Interviewer: How does a nanobody grip a helix that mixes exposed hydrophobic side chains with charged ones? That is the problem posed by this site on the crossover junction endodeoxyribonuclease RusA.

The target sequence is: MTRIELPFPLPVSACFENVPKIGRRATARYREWTNEALWMIKAQKPQKFAGEVSISIGLVAPDKRARDLDNLFKGLLDVLVKAGVIKDDSQKYVRKLSAQWVAAGAPCTVLVTEYEEMAA

The starting nanobody is: EVQLVESGGGLVQPGGSLRLSCAASGFTGKYYSMHWVRQAPGKGLEWIGRIDNSGSTIYAPSLKSLVTISRDNSKNTLYLQMNSLRAEDTATYYCVRLDFYDDDPPKVHWGQGTTVTVSS

Predicted structure:
């Protein structure tokens, strides 16, 4: 099990933009968030997982605006892969993904554990 | 020229408190995320926490109740308040600025460090 604390993630709509004649690319906000998140993950020295994982995410809302939890996963999973904490975010490796709003704590807390198959 | 100069270290008794300072020059600190890290003798680097350009803080879970990071933008100075100091808090403390502007690994600017010794 490893615990990683990160800045509040960007929603998917804020991660990429279409630029005329260039096409789809990462926004400046997403590049900055990603670079800081990568450094923070490395600085926290998390356990790295070669096999199947379960991922649990706790989020502290930064304000009272309504937000959809499922829009916040893209950047988090990408940075875990990029930092080498997980192999990739496909069904081969990420077997369980859960998230919840929490009242207090870090803006984003990620718990990664080895996957334990549910009993049939 | 980017310079970070830590100060305020010294010898303290267990249970005591200490505030470290990091004077920044060559850039306007309020536009950057600033981090505190430490290195105990013979150990690897340990991340303490960070404050971003909005004043939002994130701390290492093991240190969250013991430390506070703040910033005085009028003095271009970063602070680390440490309470309930223990012998394991003996380390050299560094402030760190990440340069997020390029897509290559961010350049990391380190201060000189300031040494805290907790007597036991």
């Amino acid at each position: 099990m490893t615990r990683i604390e990160l800045p509040f993630p960007l929603p998917v709509s804020a991660c990429f933009e279409n630029v005329p004649k260039i096409g789809r690319r990462a926004t400046a906000r997403y590049r900055e968030w990603t670079n800081e998140a990568l450094w923070m993950i490395k600085a926290q020295k998390p356990q790295k997982f070669a096999g199947e994982v379960s991922i649990s995410i706790g989020l502290v809302a930064p304000d009272k605006r309504a937000r959809d939890l499922d829009n916040l996963f893209k950047g988090l999973l990408d940075v875990l892969v990029k930092a080498g904490v997980i192999k990739d975010d496909s069904q081969k490796y990420v077997r369980k993904l859960s998230a919840q709003w929490v009242a207090a704590g870090a803006p984003c807390t990620v718990l990664v554990t080895e996957y334990e198959e549910m009993a049939a | 020229e980017v310079q970070l100069v830590e100060s305020g270290g010294g010898l303290v008794q267990p249970g005591g408190s200490l505030r470290l300072s990091c004077a920044a020059s060559g850039f306007t600190g309020k536009y950057y995320s600033m981090h505190w890290v430490r290195q105990a003798p013979g150990k690897g680097l340990e991340w303490i926490g960070r404050i971003d350009n909005s004043g939002s803080t994130i701390y290492a879970p093991s240190l969250k109740s013991l430390v506070t990071i703040s910033r005085d933008n009028s003095k271009n100075t970063l602070y680390l308040q440490m309470n309930s100091l223990r012998a394991e808090d003996t380390a050299t403390y560094y402030c760190v600025r990440l340069d997020f502007y390029d897509d290559d690994p961010p350049k990391v600017h380190w201060g000189q460090g300031t040494t805290v010794t907790v007597s036991s």

Designer: It has to cover the target's W39, M40 and nearby P7 while accommodating the target's charged R31, E32 and E36. Every structure and effect on binding here is a computed prediction, with nothing measured. Each variant is compared with the working design, the best one so far.

Interviewer: Binder D103, in CDR3, forms a salt bridge with target R31. What does D103E do?

Designer: It is predicted to diminish binding, so D103 stays. The variant has no reliable pose. Since the charge is unchanged, the extra methylene may put the carboxylate in a less useful place.

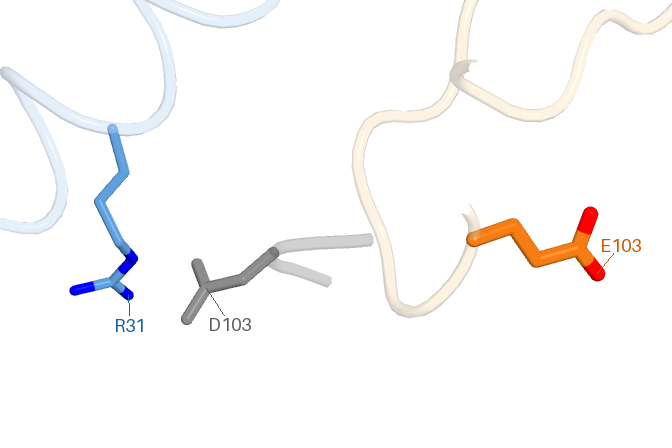
D103E is laid onto the earlier pose near target R31, with the old side chain gray, the new one orange and the target blue. Dashes in these pictures mark polar contacts in a single prediction; a bond that most other predictions lack is treated as absent in the text.

Interviewer: In CDR2, binder I58 rests against target E5, L6, P7, M40 and P107. How about I58V?

Designer: The predicted effect is negative, and the binder's placement becomes uncertain. Valine keeps the branching but loses a carbon, so it probably fills this largely hydrophobic patch less well.

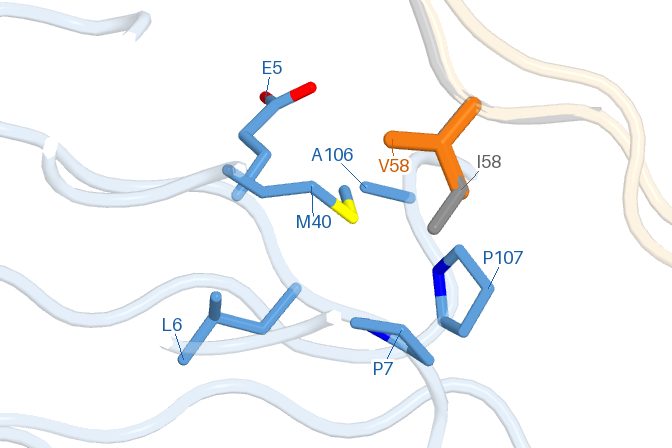
I58V is laid onto the earlier pose among target E5, L6, P7, M40, A106 and P107.

Interviewer: Binder N53 has no steady target contact, and its CDR2 neighbor T57 only grazes target P107. What comes of N53S with T57I?

Designer: This variant is predicted to bind more tightly, and both changes enter the working design. S53 still has no steady partner and I57 still grazes P107, so the contacts don't explain the gain, and neither change can be credited alone.

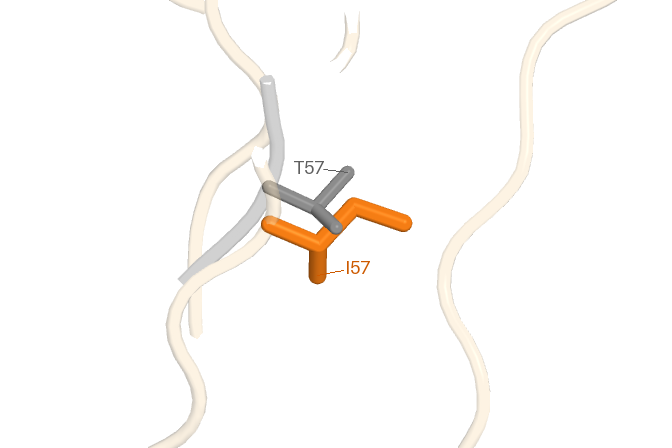
T57I is shown with no target residue close enough to draw.

Interviewer: Binder Y59 brushes target E5, while L98 in CDR3 lies against target E36 and W39. What about Y59R plus L98V?

Designer: The pair is predicted to bind more weakly and is dropped. No dependable pose emerges. Valine may fall short of the target's tryptophan, though the new arginine could also be responsible.

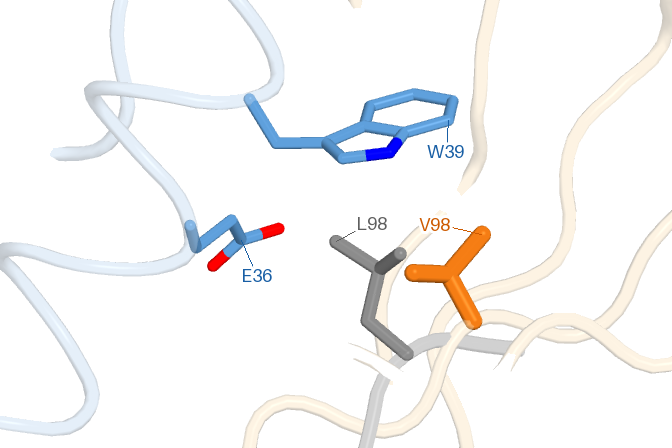
L98V is shown beside target E36 and W39.

Interviewer: Suppose L98V comes with F100R instead. Binder F100 lies across target E32, N35 and E36.

Designer: The predicted effect is strongly negative, with no trustworthy placement. Arginine might seem suited to two glutamates, but their side chains also offer methylenes for a flat ring to cover. Losing that packing may add to any cost of shortening L98.

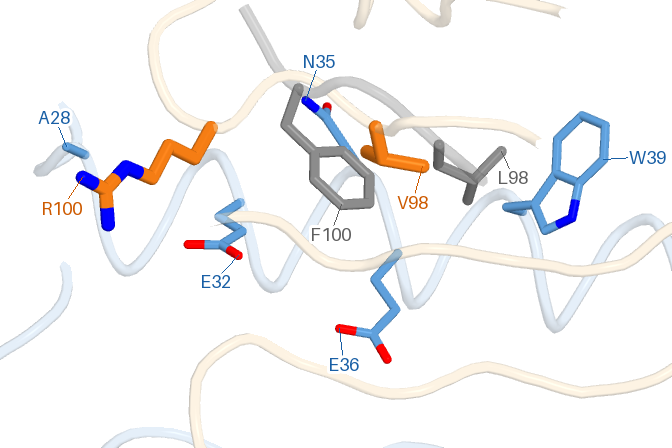
F100R and L98V are shown with target A28, E32, N35, E36 and W39.

Interviewer: Binder S54, in CDR2, makes no lasting contact with the target. What happens with S54D?

Designer: It is predicted to diminish binding, and the pose is unresolved. Added negative charge might be unwelcome near an acidic surface, but no contact establishes that.

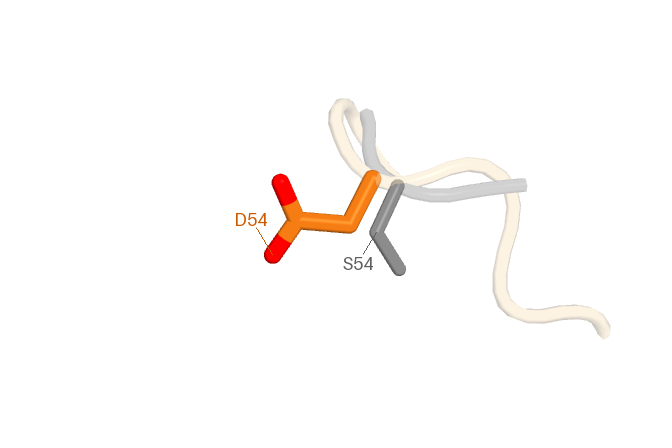
S54D is shown with no target residue within drawing range.

Interviewer: In CDR1, binder S33 and H35 both hydrogen-bond to target E36, and H35 also packs against it and target W39 and M40. What do S33R and H35R do together?

Designer: That variant is predicted to bind far more weakly, and it finds no convincing pose. Two long arginines probably crowd a space that suits shorter side chains, despite their complementary charge.

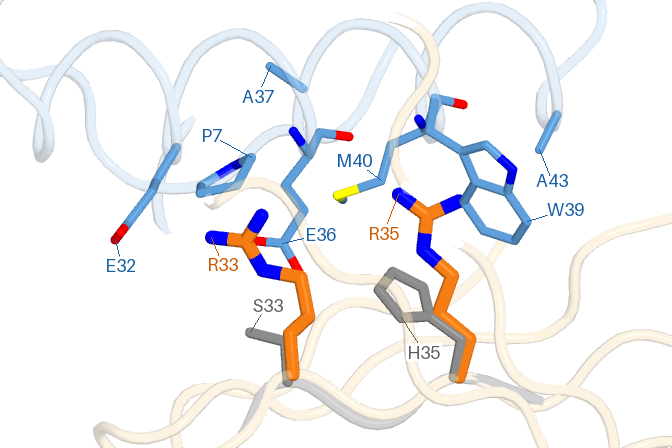
S33R and H35R are laid onto the earlier pose near target residues including E32, E36, W39 and M40.

Interviewer: Back to binder F100, on target E32, N35 and E36. What about F100Y alone?

Designer: It is predicted to diminish binding sharply, leaving the pose uncertain. The only addition is a hydroxyl, so I infer that the ring tip lacks room for it, or that it is buried without a good partner.

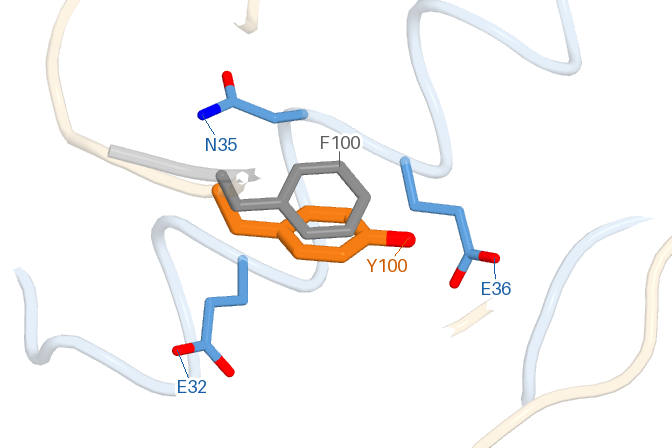
F100Y is shown against target E32, N35 and E36.

Interviewer: And I58W, where the binder's isoleucine meets the patch around target P7 and M40?

Designer: Here the predicted effect is strongly negative, and no contacts can be assigned reliably. The indole is probably too bulky. Taken with valine, this suggests that the patch selects for shape as well as hydrophobicity.

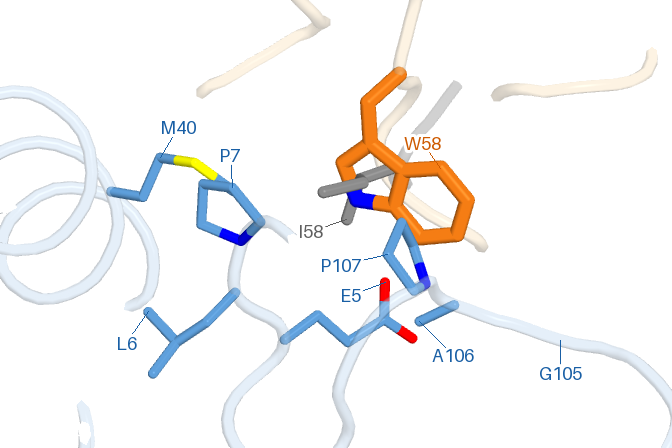
I58W is shown among target E5, L6, P7, M40, G105, A106 and P107.

Interviewer: Binder H35 touches target E36, W39 and M40, and in the working design D102 of CDR3 forms a salt bridge with target R31. How does H35D with D102T fare?

Designer: It is predicted to bind much more weakly, without a settled pose. Aspartate could repel target E36, and threonine cannot keep the salt bridge. Either or both may matter.

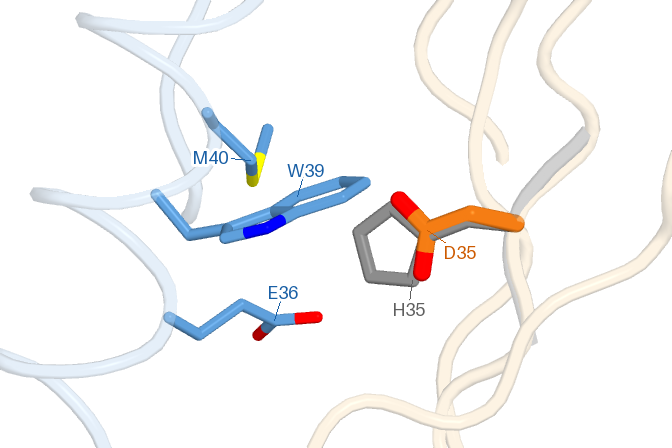
H35D is laid onto the earlier pose beside target E36, W39 and M40.

Interviewer: What if I58Y and F100R are combined, replacing the binder's contacts around target P7 and along target E32 to E36?

Designer: Together they are predicted to diminish binding greatly, and the binder cannot be placed with confidence. Both hydrophobic contacts may be disrupted, consistent with earlier variants at these positions, but their shares can't be separated.

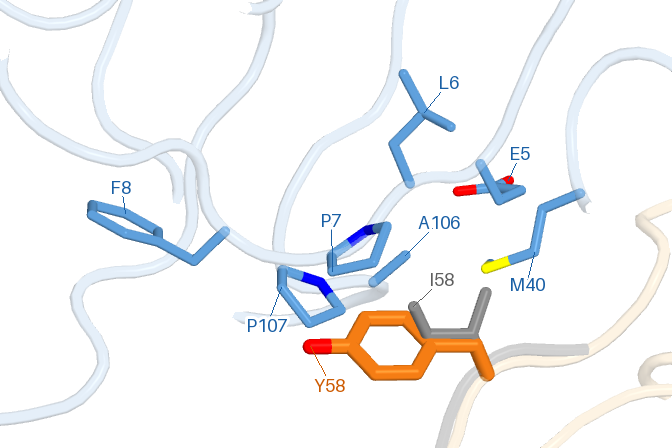
I58Y is laid onto the earlier pose near target residues including L6, P7, F8, M40 and P107.

Interviewer: Binder M34, in CDR1, has no steady contact with the target. What does M34E do?

Designer: The predicted effect is strongly positive, and M34E joins the working design. E34 has no steady target contact either. Binder H35 loses its hydrogen bond to target E36, binder W47 loses its packing against target W39, and binder D102 comes near the like charge of target E32. None of that explains the gain. This position usually points into a nanobody's core, so a charge there calls for caution about folding.

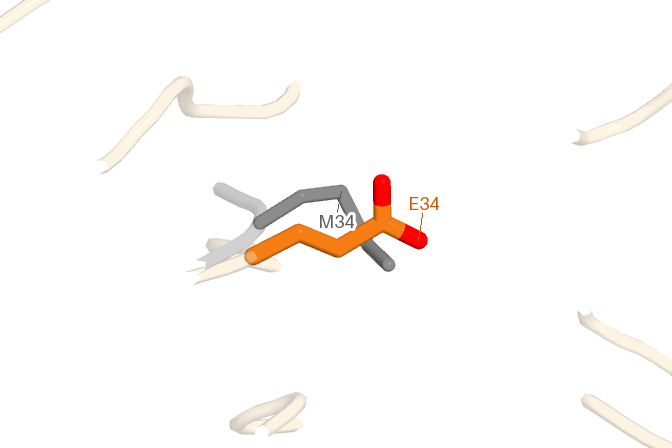
M34E is shown with no target residue near enough to draw.

Interviewer: Binder S33 still hydrogen-bonds to target E36, while binder D103 now only skims target R31. What about S33L with D103L?

Designer: The variant is predicted to bind far more weakly and has no reliable pose. Leucine side chains can supply neither a hydrogen bond nor a charge. Crowding at position 33 would also fit the arginine variant, though neither isolates that position.

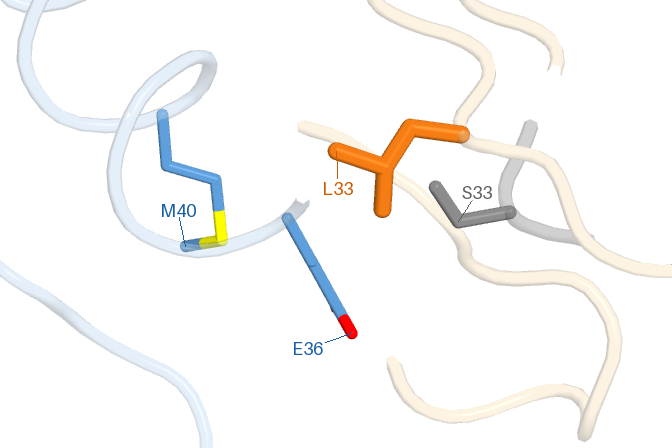
S33L is shown with target E36 and M40.

Interviewer: Binder I57 lightly touches target P107, and binder I58 sits on target L6, P7, M40 and P107. What follows from I57L plus I58T?

Designer: The predicted effect is strongly negative, so both isoleucines stay. The binding geometry is uncertain. Threonine is smaller and more polar, plausibly a poor match for this patch, but I57L may contribute.

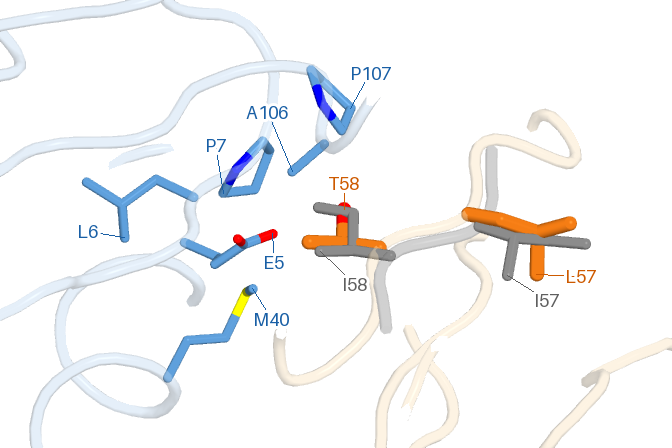
I58T and I57L are shown with target E5, L6, P7, M40, A106 and P107.

Interviewer: Binder L98 packs against target E36 and W39. How does L98Y compare?

Designer: It is predicted to diminish binding greatly. Y98 packs against target N35 and hydrogen-bonds to W39, and the pose shifts. Binder V37 and W47 gain contact with target W39, while binder D52 approaches the like charge of target E32. The binder loses the hydrogen bond from S33 to target E36, the packing of H35 on target M40, and a backbone hydrogen bond between L45 and target K45. The larger ring seems to gain its contacts at the expense of better ones.

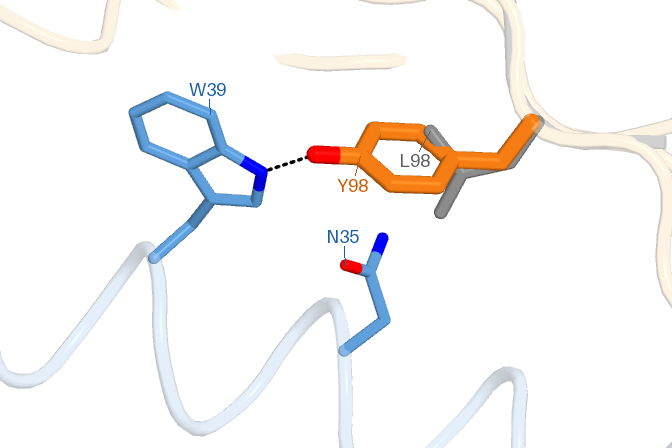
L98Y is shown with target N35 and W39, with the old binder laid onto the new pose.

Interviewer: Binder Y31, in CDR1, leans on target E32. What does Y31R do?

Designer: It is predicted to boost binding and is carried forward. The binder's new R31 keeps the packing against target E32 and adds a salt bridge to it, while binder D102 no longer sits close to that glutamate. Better charge pairing is the likely reason.

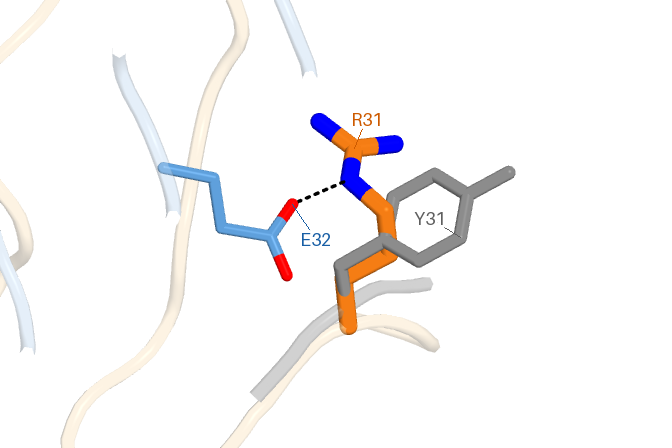
Y31R is shown beside target E32.

Interviewer: Binder H35 now rests on target W39 and M40, and D104 in CDR3 just reaches target N35. What about H35L with D104F?

Designer: This pair is predicted to bind much more weakly, with no clear pose, and is not kept. Leucine may fit less well than histidine's flat ring, or phenylalanine may disturb the CDR3 loop.

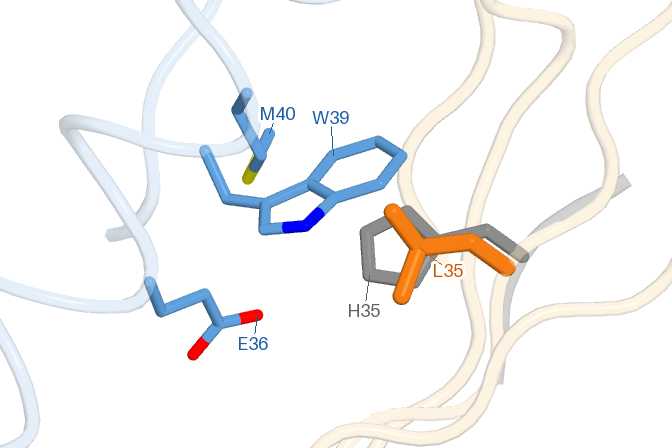
H35L is shown with target E36, W39 and M40.

Interviewer: Which design comes out best overall?

Designer: The one carrying Y31R, M34E, N53S and T57I. It is predicted to bind far more tightly than the start, with a confidently modelled interface.

Its sequence is: EVQLVESGGGLVQPGGSLRLSCAASGFTGKRYSEHWVRQAPGKGLEWIGRIDSSGSIIYAPSLKSLVTISRDNSKNTLYLQMNSLRAEDTATYYCVRLDFYDDDPPKVHWGQGTTVTVSS

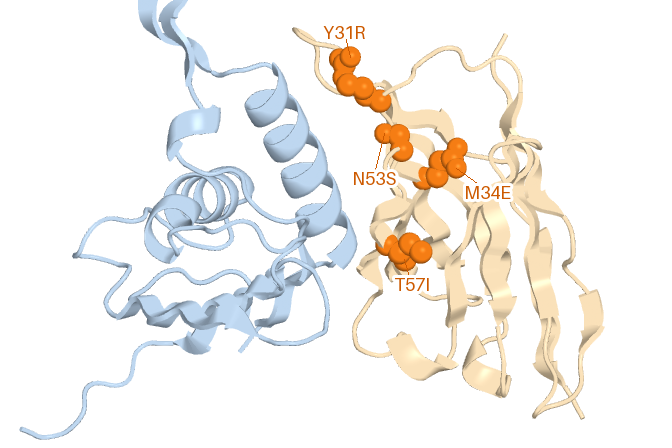
The final complex is shown with the target pale blue, the binder pale orange and the side chains that differ from the start as orange spheres.

Interviewer: So what does this target want from a binder?

Designer: The predictions favor closely fitted hydrophobic side chains: binder I58 on the patch around target P7 and M40, L98 on target W39, and F100 across target E32 and E36. Binder H35 covers target W39 and M40, with framework W47 on target M40, A43 and Q44.

Around that packing, they favor matched polar partners: the binder's small S33 and charged R50 for target E36, its R31 for target E32, and its D102 and D103 for the target's own R31. They also favor binder E34, and S53 with I57, for reasons the contacts leave open.

They argue against resizing binder residue 58, putting tyrosine at 98 or 100, lengthening D103 or adding an acid at 54. Replacing binder S33 or H35 also looks costly, though that evidence comes only from paired changes. Added positive charge is favored where it reaches a target glutamate while preserving the packing already there.